# Substitutions in a minibinder against a deaminase domain protein

The target is a CMP/dCMP-type deaminase domain-containing protein: MEREQHPEHPERRLLKRHESHVAEQMMERAAELAKDSHARTRHAALLVKDGSLVAWGINGVSLPGEDHCFCKVGEFDNHDRCRTHAEQRAISLGREGDGWRTLQGSQLLYVRLESDDSVRLDEPHYCARCSRLALSLGVQEWVFALSDGLVGYSAADYDRIAQLRW

The starting binder has 76 residues: RLPDSYKKALEFAAMKVSAETSDEEADEIVEAQSRKQGLSPEEIAEVKRLMREILQKARSEGKDLQIVAIRFIIRN

Predicted complex (target, then binder):
């Protein structure tokens, strides 16, 4: 009998076998793109809708005018720690299409690389600011690669958890 | 470096094409996306040329078109 939820983490939906092939292919794409990040820790995010890529982002030093989910005014003495997250960039790009219709019903797939280019599997990434925006734009689910497989968080559960951790 | 409007046109066009897309179909998609970016006819012709280079590279190397296109955009 297949299990749809992780027994120790009910907020985690284990992806079913029939959906895992597409998600695994997209995670491989995300991992490949993350290699082009110039940041110390390398991340990529993909927005996927109806099996197709609709937006992407890799993390890096913030550009003028970009929002920072973790950079608060006056919180850092050193602005070179101001970074734009991969998911922020993916959401920004996806919004430039049909806006909320572009992202409605989409999945956000996220990877972080280890220094040896392998995918880091230890825990999900959380971004409280991006979670609210993604939820409001109709993103349906966040997908992470963890040690026991690909797991999805509904956008509502991801946002609830991200807000508690912020 | 490429103007941001060219990159946006390429990004959105690349999400709508595959290695099986003909050059003519790719030109139509690039034109539509370039017009959304407000590009002139001369600029549209240049974006079409760039997309054809991207398609040729993806086809000749047997690589995923969207990855080739995104890497081109990141590196230019």

The target site combines helix residues R29, E32, L33, D36, L93 and E96, strand residues L53, V54, A55, W56 and I58, and loop residues G97 and D98. The binder faces this mix of hydrophobic and charged surface with helices 1 and 4.

Every structure and effect described here comes from computation, with nothing measured. Each mutant is built on, and compared with, the best design so far, called the reference.

## F12->N

Binder F12, in helix 1, lies against target L93, E96 and G97. How would binding shift if the binder took on F12->N?

It would likely weaken, and the mutant cannot be placed reliably on the target. A small polar amide is probably a poor replacement for a ring covering leucine and glycine.

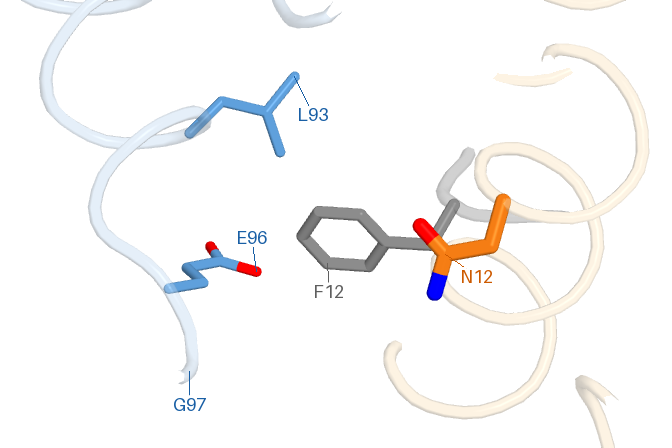
F12->N near target L93, E96 and G97, with the old side chain gray, the new one orange and target residues blue. Here and below, any dashes link polar atoms that lie close in one sampled model; a bond that most other predictions lack is treated as absent in the text.

## F12->A + I67->V

Binder F12 covers target L93, E96 and G97, while I67 in helix 4 meets target R29 and L33. What does F12->A + I67->V do to affinity?

It lowers predicted affinity and leaves the binding geometry uncertain. Both substitutions remove hydrophobic surface, so either could be responsible.

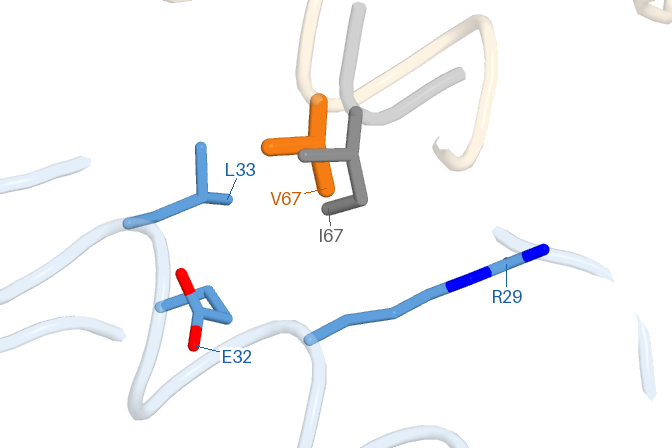
I67->V beside target R29, E32 and L33.

## I67->F + R71->A

Binder I67 touches target R29 and L33. Binder R71 forms salt bridges with target E32 and D36 and hydrogen bonds to the E32 backbone. Is I67->F + R71->A going to bind worse?

Yes, worse by prediction, with no dependable placement. Alanine cannot supply arginine's polar links, and phenylalanine may crowd its neighbors.

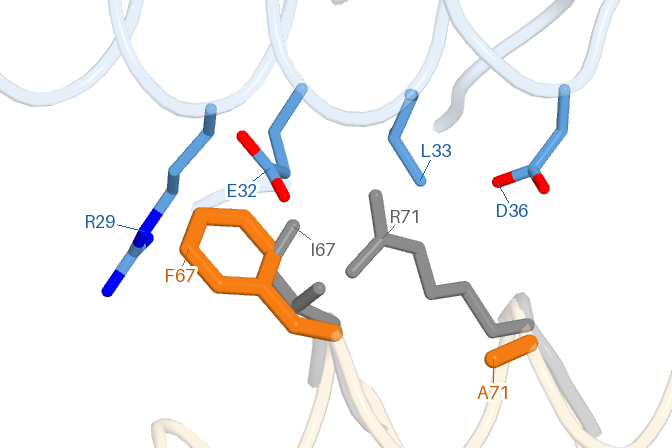
I67->F + R71->A laid onto the reference pose, with target R29, E32, L33 and D36.

## I70->W + R71->I

Binder I70 rests on target L33 and W56, and binder R71 pairs with target E32 and D36. How would binding shift with I70->W + R71->I?

It would likely weaken. The modelled complex is too uncertain to interpret, but an oversized tryptophan and the loss of a positive charge are both plausible causes.

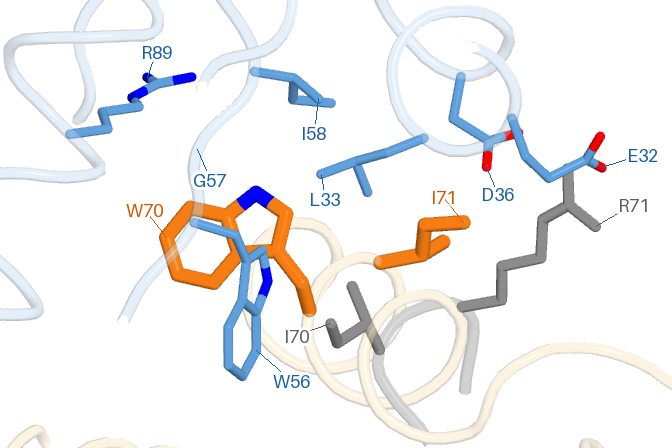
I70->W + R71->I among target residues including E32, L33, D36 and W56.

## K8->R + I74->R

Binder K8 forms a salt bridge with target E96, and binder I74 contacts target D36 and W56. What does K8->R + I74->R do to affinity?

It lowers the computed affinity, and no trustworthy arrangement emerges. Position 8 keeps its charge, so suspicion falls more on replacing the hydrophobic I74, though neither substitution is tested alone.

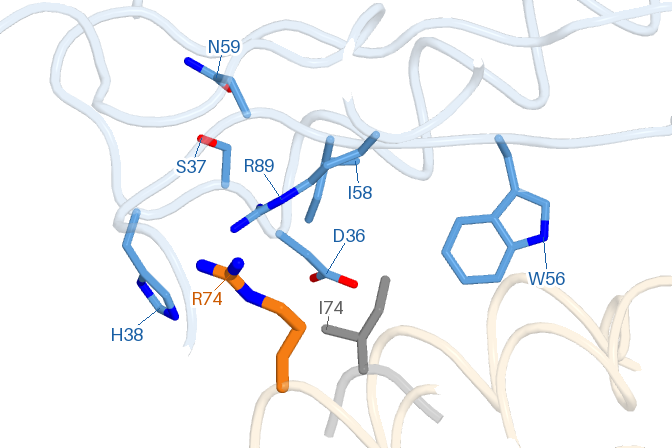
I74->R among target residues including D36, W56, I58 and R89.

## M15->F

Binder M15, in helix 1, sits against target V54, A55 and L93. Is the M15->F mutant going to bind worse?

Yes, it is predicted to, and its position on the target is unresolved. In this sequence, a rigid ring may fit less easily than flexible methionine.

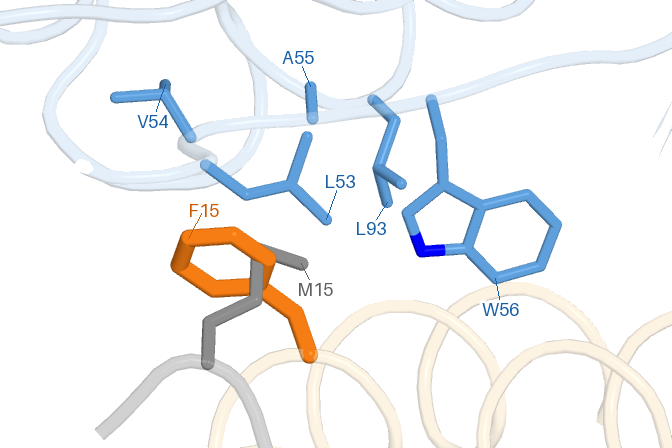
M15->F with target L53, V54, A55, W56 and L93.

## A14->M

Binder A14, also in helix 1, has no consistent target contact. How would binding shift if the binder took on A14->M?

It would probably strengthen, and this mutant replaces the starting design as the reference. M14 grazes target L53 and W56, and binder I67 gains contact with target E32. The longer side chain may fill space at the edge of the hydrophobic patch.

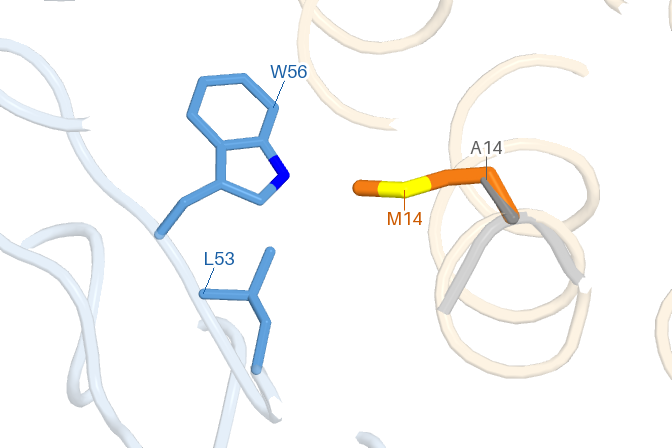
A14->M near target L53 and W56.

## D64->N

Binder D64, in a loop, forms a salt bridge with target R29. What does D64->N do to affinity?

It lowers predicted affinity. N64 still touches target R29, but the salt bridge is gone, and binder I67 loses contact with target E32. Since asparagine is nearly the same size as aspartate, the charge is probably what matters.

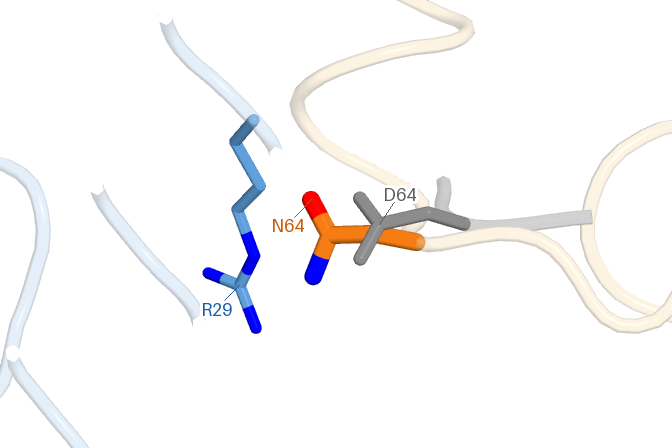
D64->N beside target R29.

## E11->K + D64->S

Binder E11 lies against target W56 and L93, and binder D64 pairs with target R29. Is E11->K + D64->S going to bind worse?

Yes, far worse in the prediction, with no reliable binding geometry. Serine again removes the charge opposite target R29, and reversing the charge at position 11 may add to the cost.

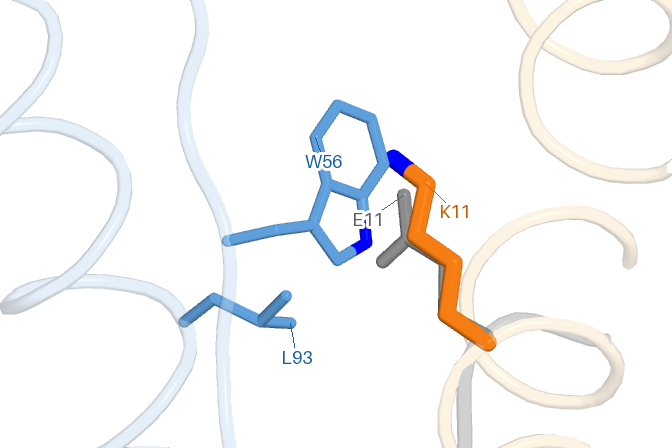
E11->K laid onto the reference pose, with target W56 and L93.

## M15->F + R75->H

Binder M15 contacts target V54, A55 and L93, while binder R75 forms a salt bridge with target D36. How would binding shift with M15->F + R75->H?

It would probably strengthen, and both substitutions enter the reference. F15 keeps methionine's partners and adds target L53 and W56. H75 only brushes target D36, and binder K8 now reaches target L93.

Broader coverage of the strand may explain the gain, yet M15->F alone lowers predicted binding in the starting design. The ring may need M14 or H75 alongside it, or H75 may supply the benefit itself.

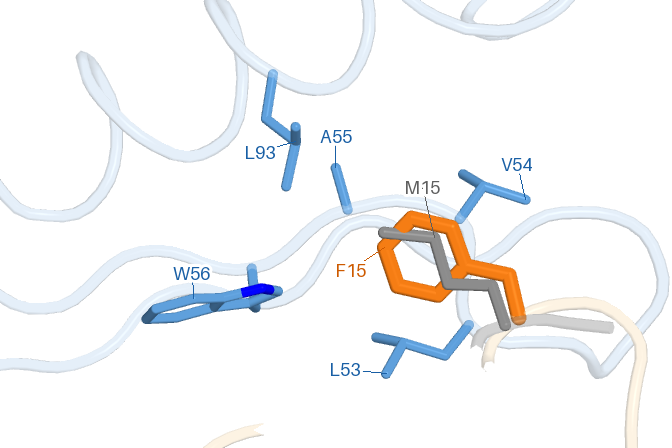
M15->F beside target L53, V54, A55, W56 and L93.

## E31->A

Binder E31, in helix 2, makes no lasting contact with the target. What does E31->A do to affinity?

It leaves predicted affinity about unchanged, so the reference keeps E31. Alanine also stays clear of the target, as expected for a position outside the interface.

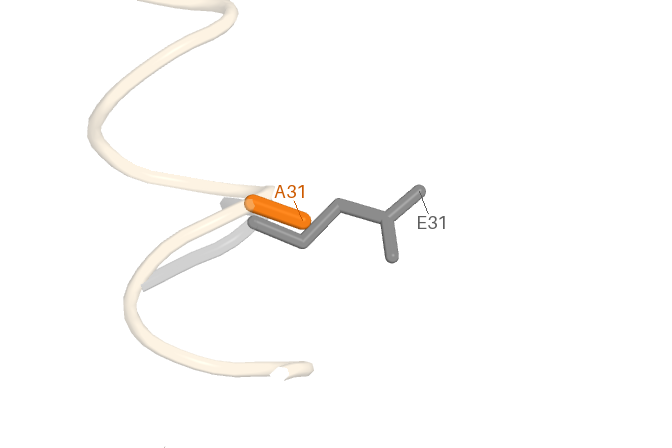
E31->A, with no target residue close enough to draw.

## E11->S + I74->M

Binder E11 touches target W56 and L93, and binder I74 touches target D36 and W56. Is E11->S + I74->M going to bind worse?

No, it is predicted to bind better, and it becomes the reference. M74 keeps isoleucine's contacts and extends to target I58. S11 only skims target W56 and L93, and binder K8 loses its contact with target L93. Methionine's reach may help, as may removing a carboxylate from beside hydrophobic residues, but the effects cannot be separated.

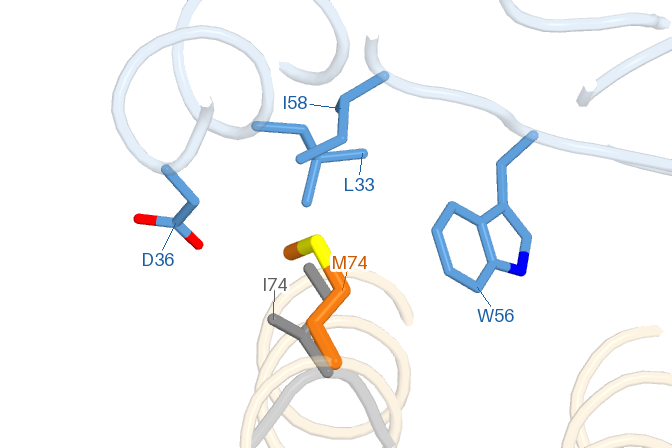
I74->M with target L33, D36, W56 and I58.

## F12->N

In the current reference, binder F12 still covers target L93, E96 and G97. How would binding shift with F12->N now?

It would likely weaken greatly. N12 holds no consistent contact with the target. A predicted loss in two different backgrounds suggests that the ring is an anchor the other contacts cannot replace.

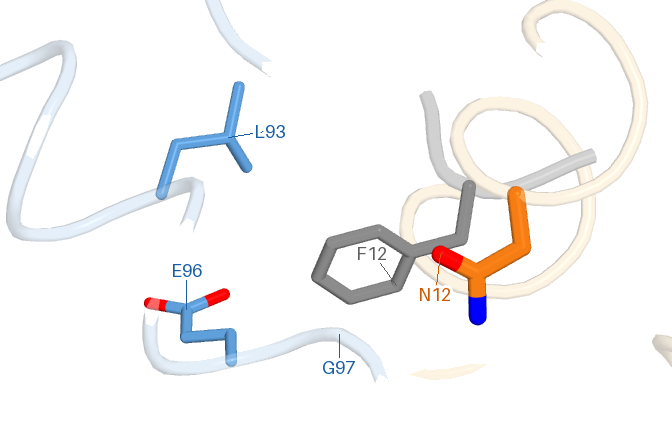
F12->N beside target L93, E96 and G97.

## I70->G

Binder I70, in helix 4, rests on target L33 and W56. What does I70->G do to affinity?

It sharply lowers predicted affinity, and the binder has no convincing placement. Glycine removes the hydrophobic side chain and may also destabilize the helix.

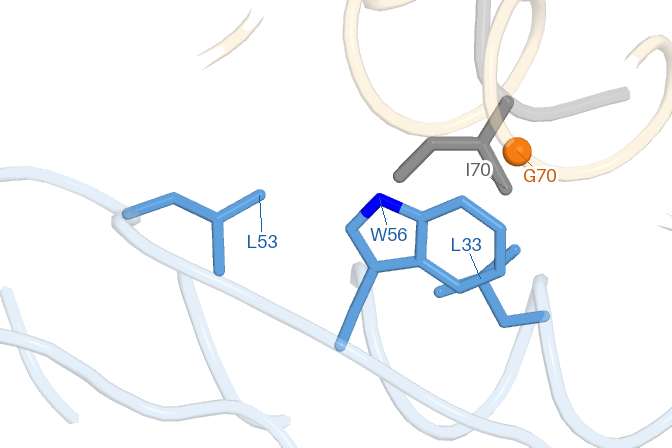
I70->G near target L33, L53 and W56.

## I67->M + I70->L

Binder I67 contacts target R29, E32 and L33, and binder I70 contacts target L33 and W56. Is I67->M + I70->L going to bind worse?

Yes, worse as modelled. Both new residues keep those partners, binder S11 gains a hydrogen bond to target W56, and binder M74 reaches target L33. However, binder D64 loses its close packing with target R29, as does binder R71 with target E32 and D36. Even similar hydrophobic side chains may shift how the neighboring charged residues sit.

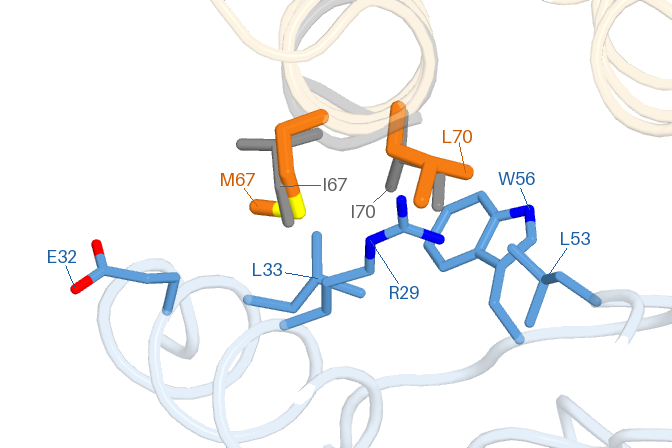
I67->M + I70->L with target R29, E32, L33, L53 and W56.

## K36->E

Binder K36, in helix 2, makes only glancing contact with target D98. How would binding shift if the binder took on K36->E?

It would probably not shift, and the reference keeps K36. Binder E36 has no stable target contact. The original interaction seems too marginal here for a charge reversal to matter.

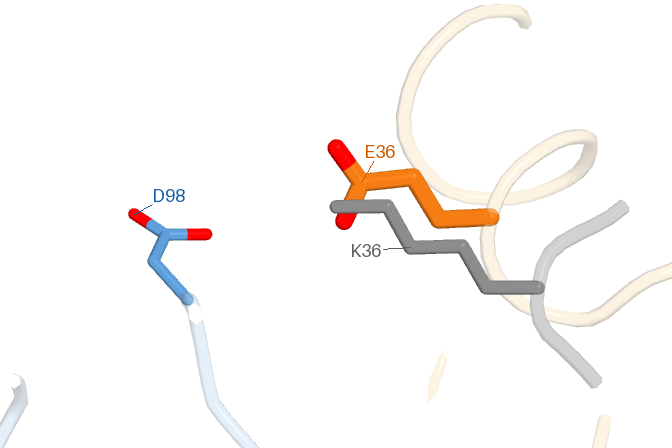
K36->E near target D98.

## M14->P + I67->W

Binder M14 lightly touches target L53 and W56, while binder I67 meets target R29, E32 and L33. What does M14->P + I67->W do to affinity?

It lowers predicted affinity by a large margin and leaves the complex poorly defined. Proline probably disrupts helix 1, and tryptophan may be too bulky for position 67.

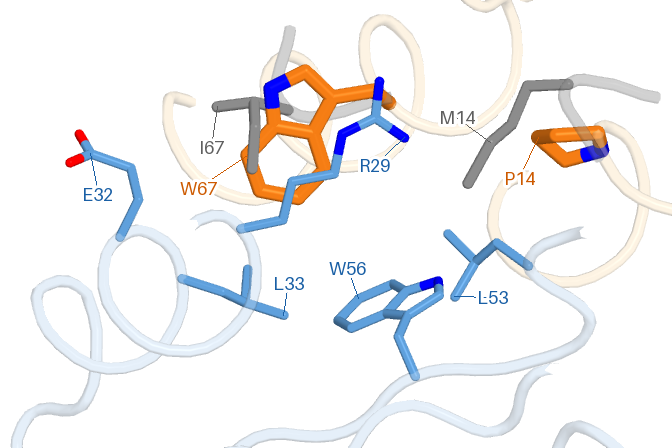
M14->P + I67->W with target R29, E32, L33, L53 and W56.

## Q33->E

Binder Q33, in helix 2, has no persistent target contact. Is the Q33->E mutant going to bind worse?

No, it is expected to bind better, and it becomes the reference. E33 has no persistent target contact either, so its contacts do not explain the gain.

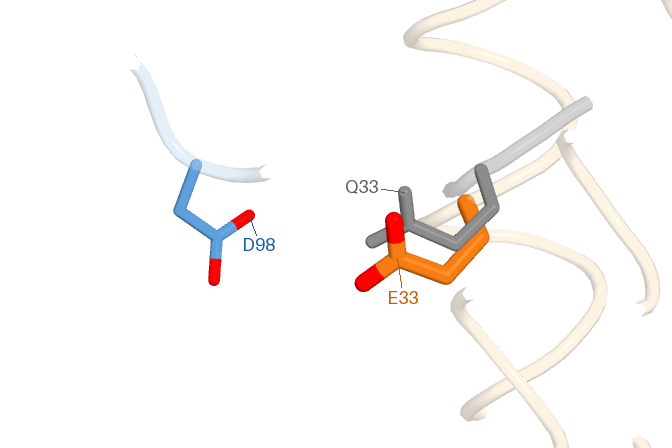
Q33->E with target D98.

## The resulting design

The best design overall carries E11->S + A14->M + M15->F + Q33->E + I74->M + R75->H. It is predicted to bind far better than the starting design, and its interface is modelled with confidence.

Its sequence is: RLPDSYKKALSFAMFKVSAETSDEEADEIVEAESRKQGLSPEEIAEVKRLMREILQKARSEGKDLQIVAIRFIMHN

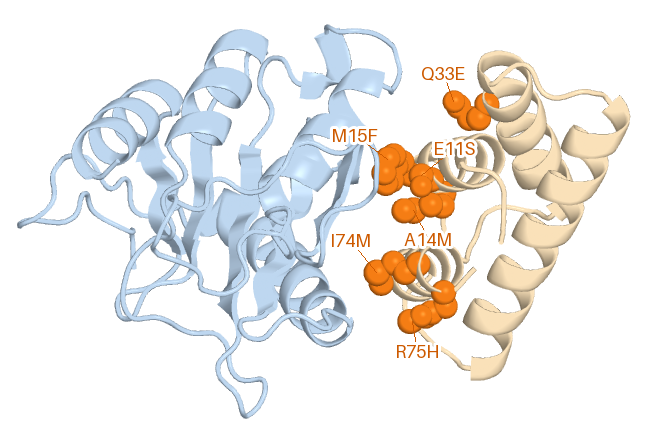
The final complex, with the target pale blue, the binder pale orange and side chains that differ from the start as orange spheres.

## What this target wants from a binder

The predictions favor a hydrophobic center built from two binder helices. In helix 1, F12 covers target L93, E96 and G97, while F15 spans the target strand from L53 to W56. Methionine is favored over alanine at binder position 14, and F15 appears in an improved design only alongside M14 and H75. In helix 4, isoleucines at 67 and 70 suit the surface around target L33. Binder M74 reaches target I58 and is favored together with a small, neutral S11.

Around that center, the predictions favor complementary polar groups. Target R29 takes a negative charge from binder D64 and a hydrogen bond with binder Q66. Binder R71 pairs with target E32 and D36, and binder K8 with target E96. Of these residues, only D64 is tested alone. Binder K36 forms a salt bridge with target D98 in the final model, although reversing its charge earlier has little predicted effect.

The predictions most clearly disfavor replacing binder F12 with a small polar residue, stripping the side chain from I70 and neutralizing D64. Paired substitutions also argue, less directly, against losing R71, placing aromatic rings at 67 or 70, putting positive charges at 11 or 74, and introducing proline into helix 1.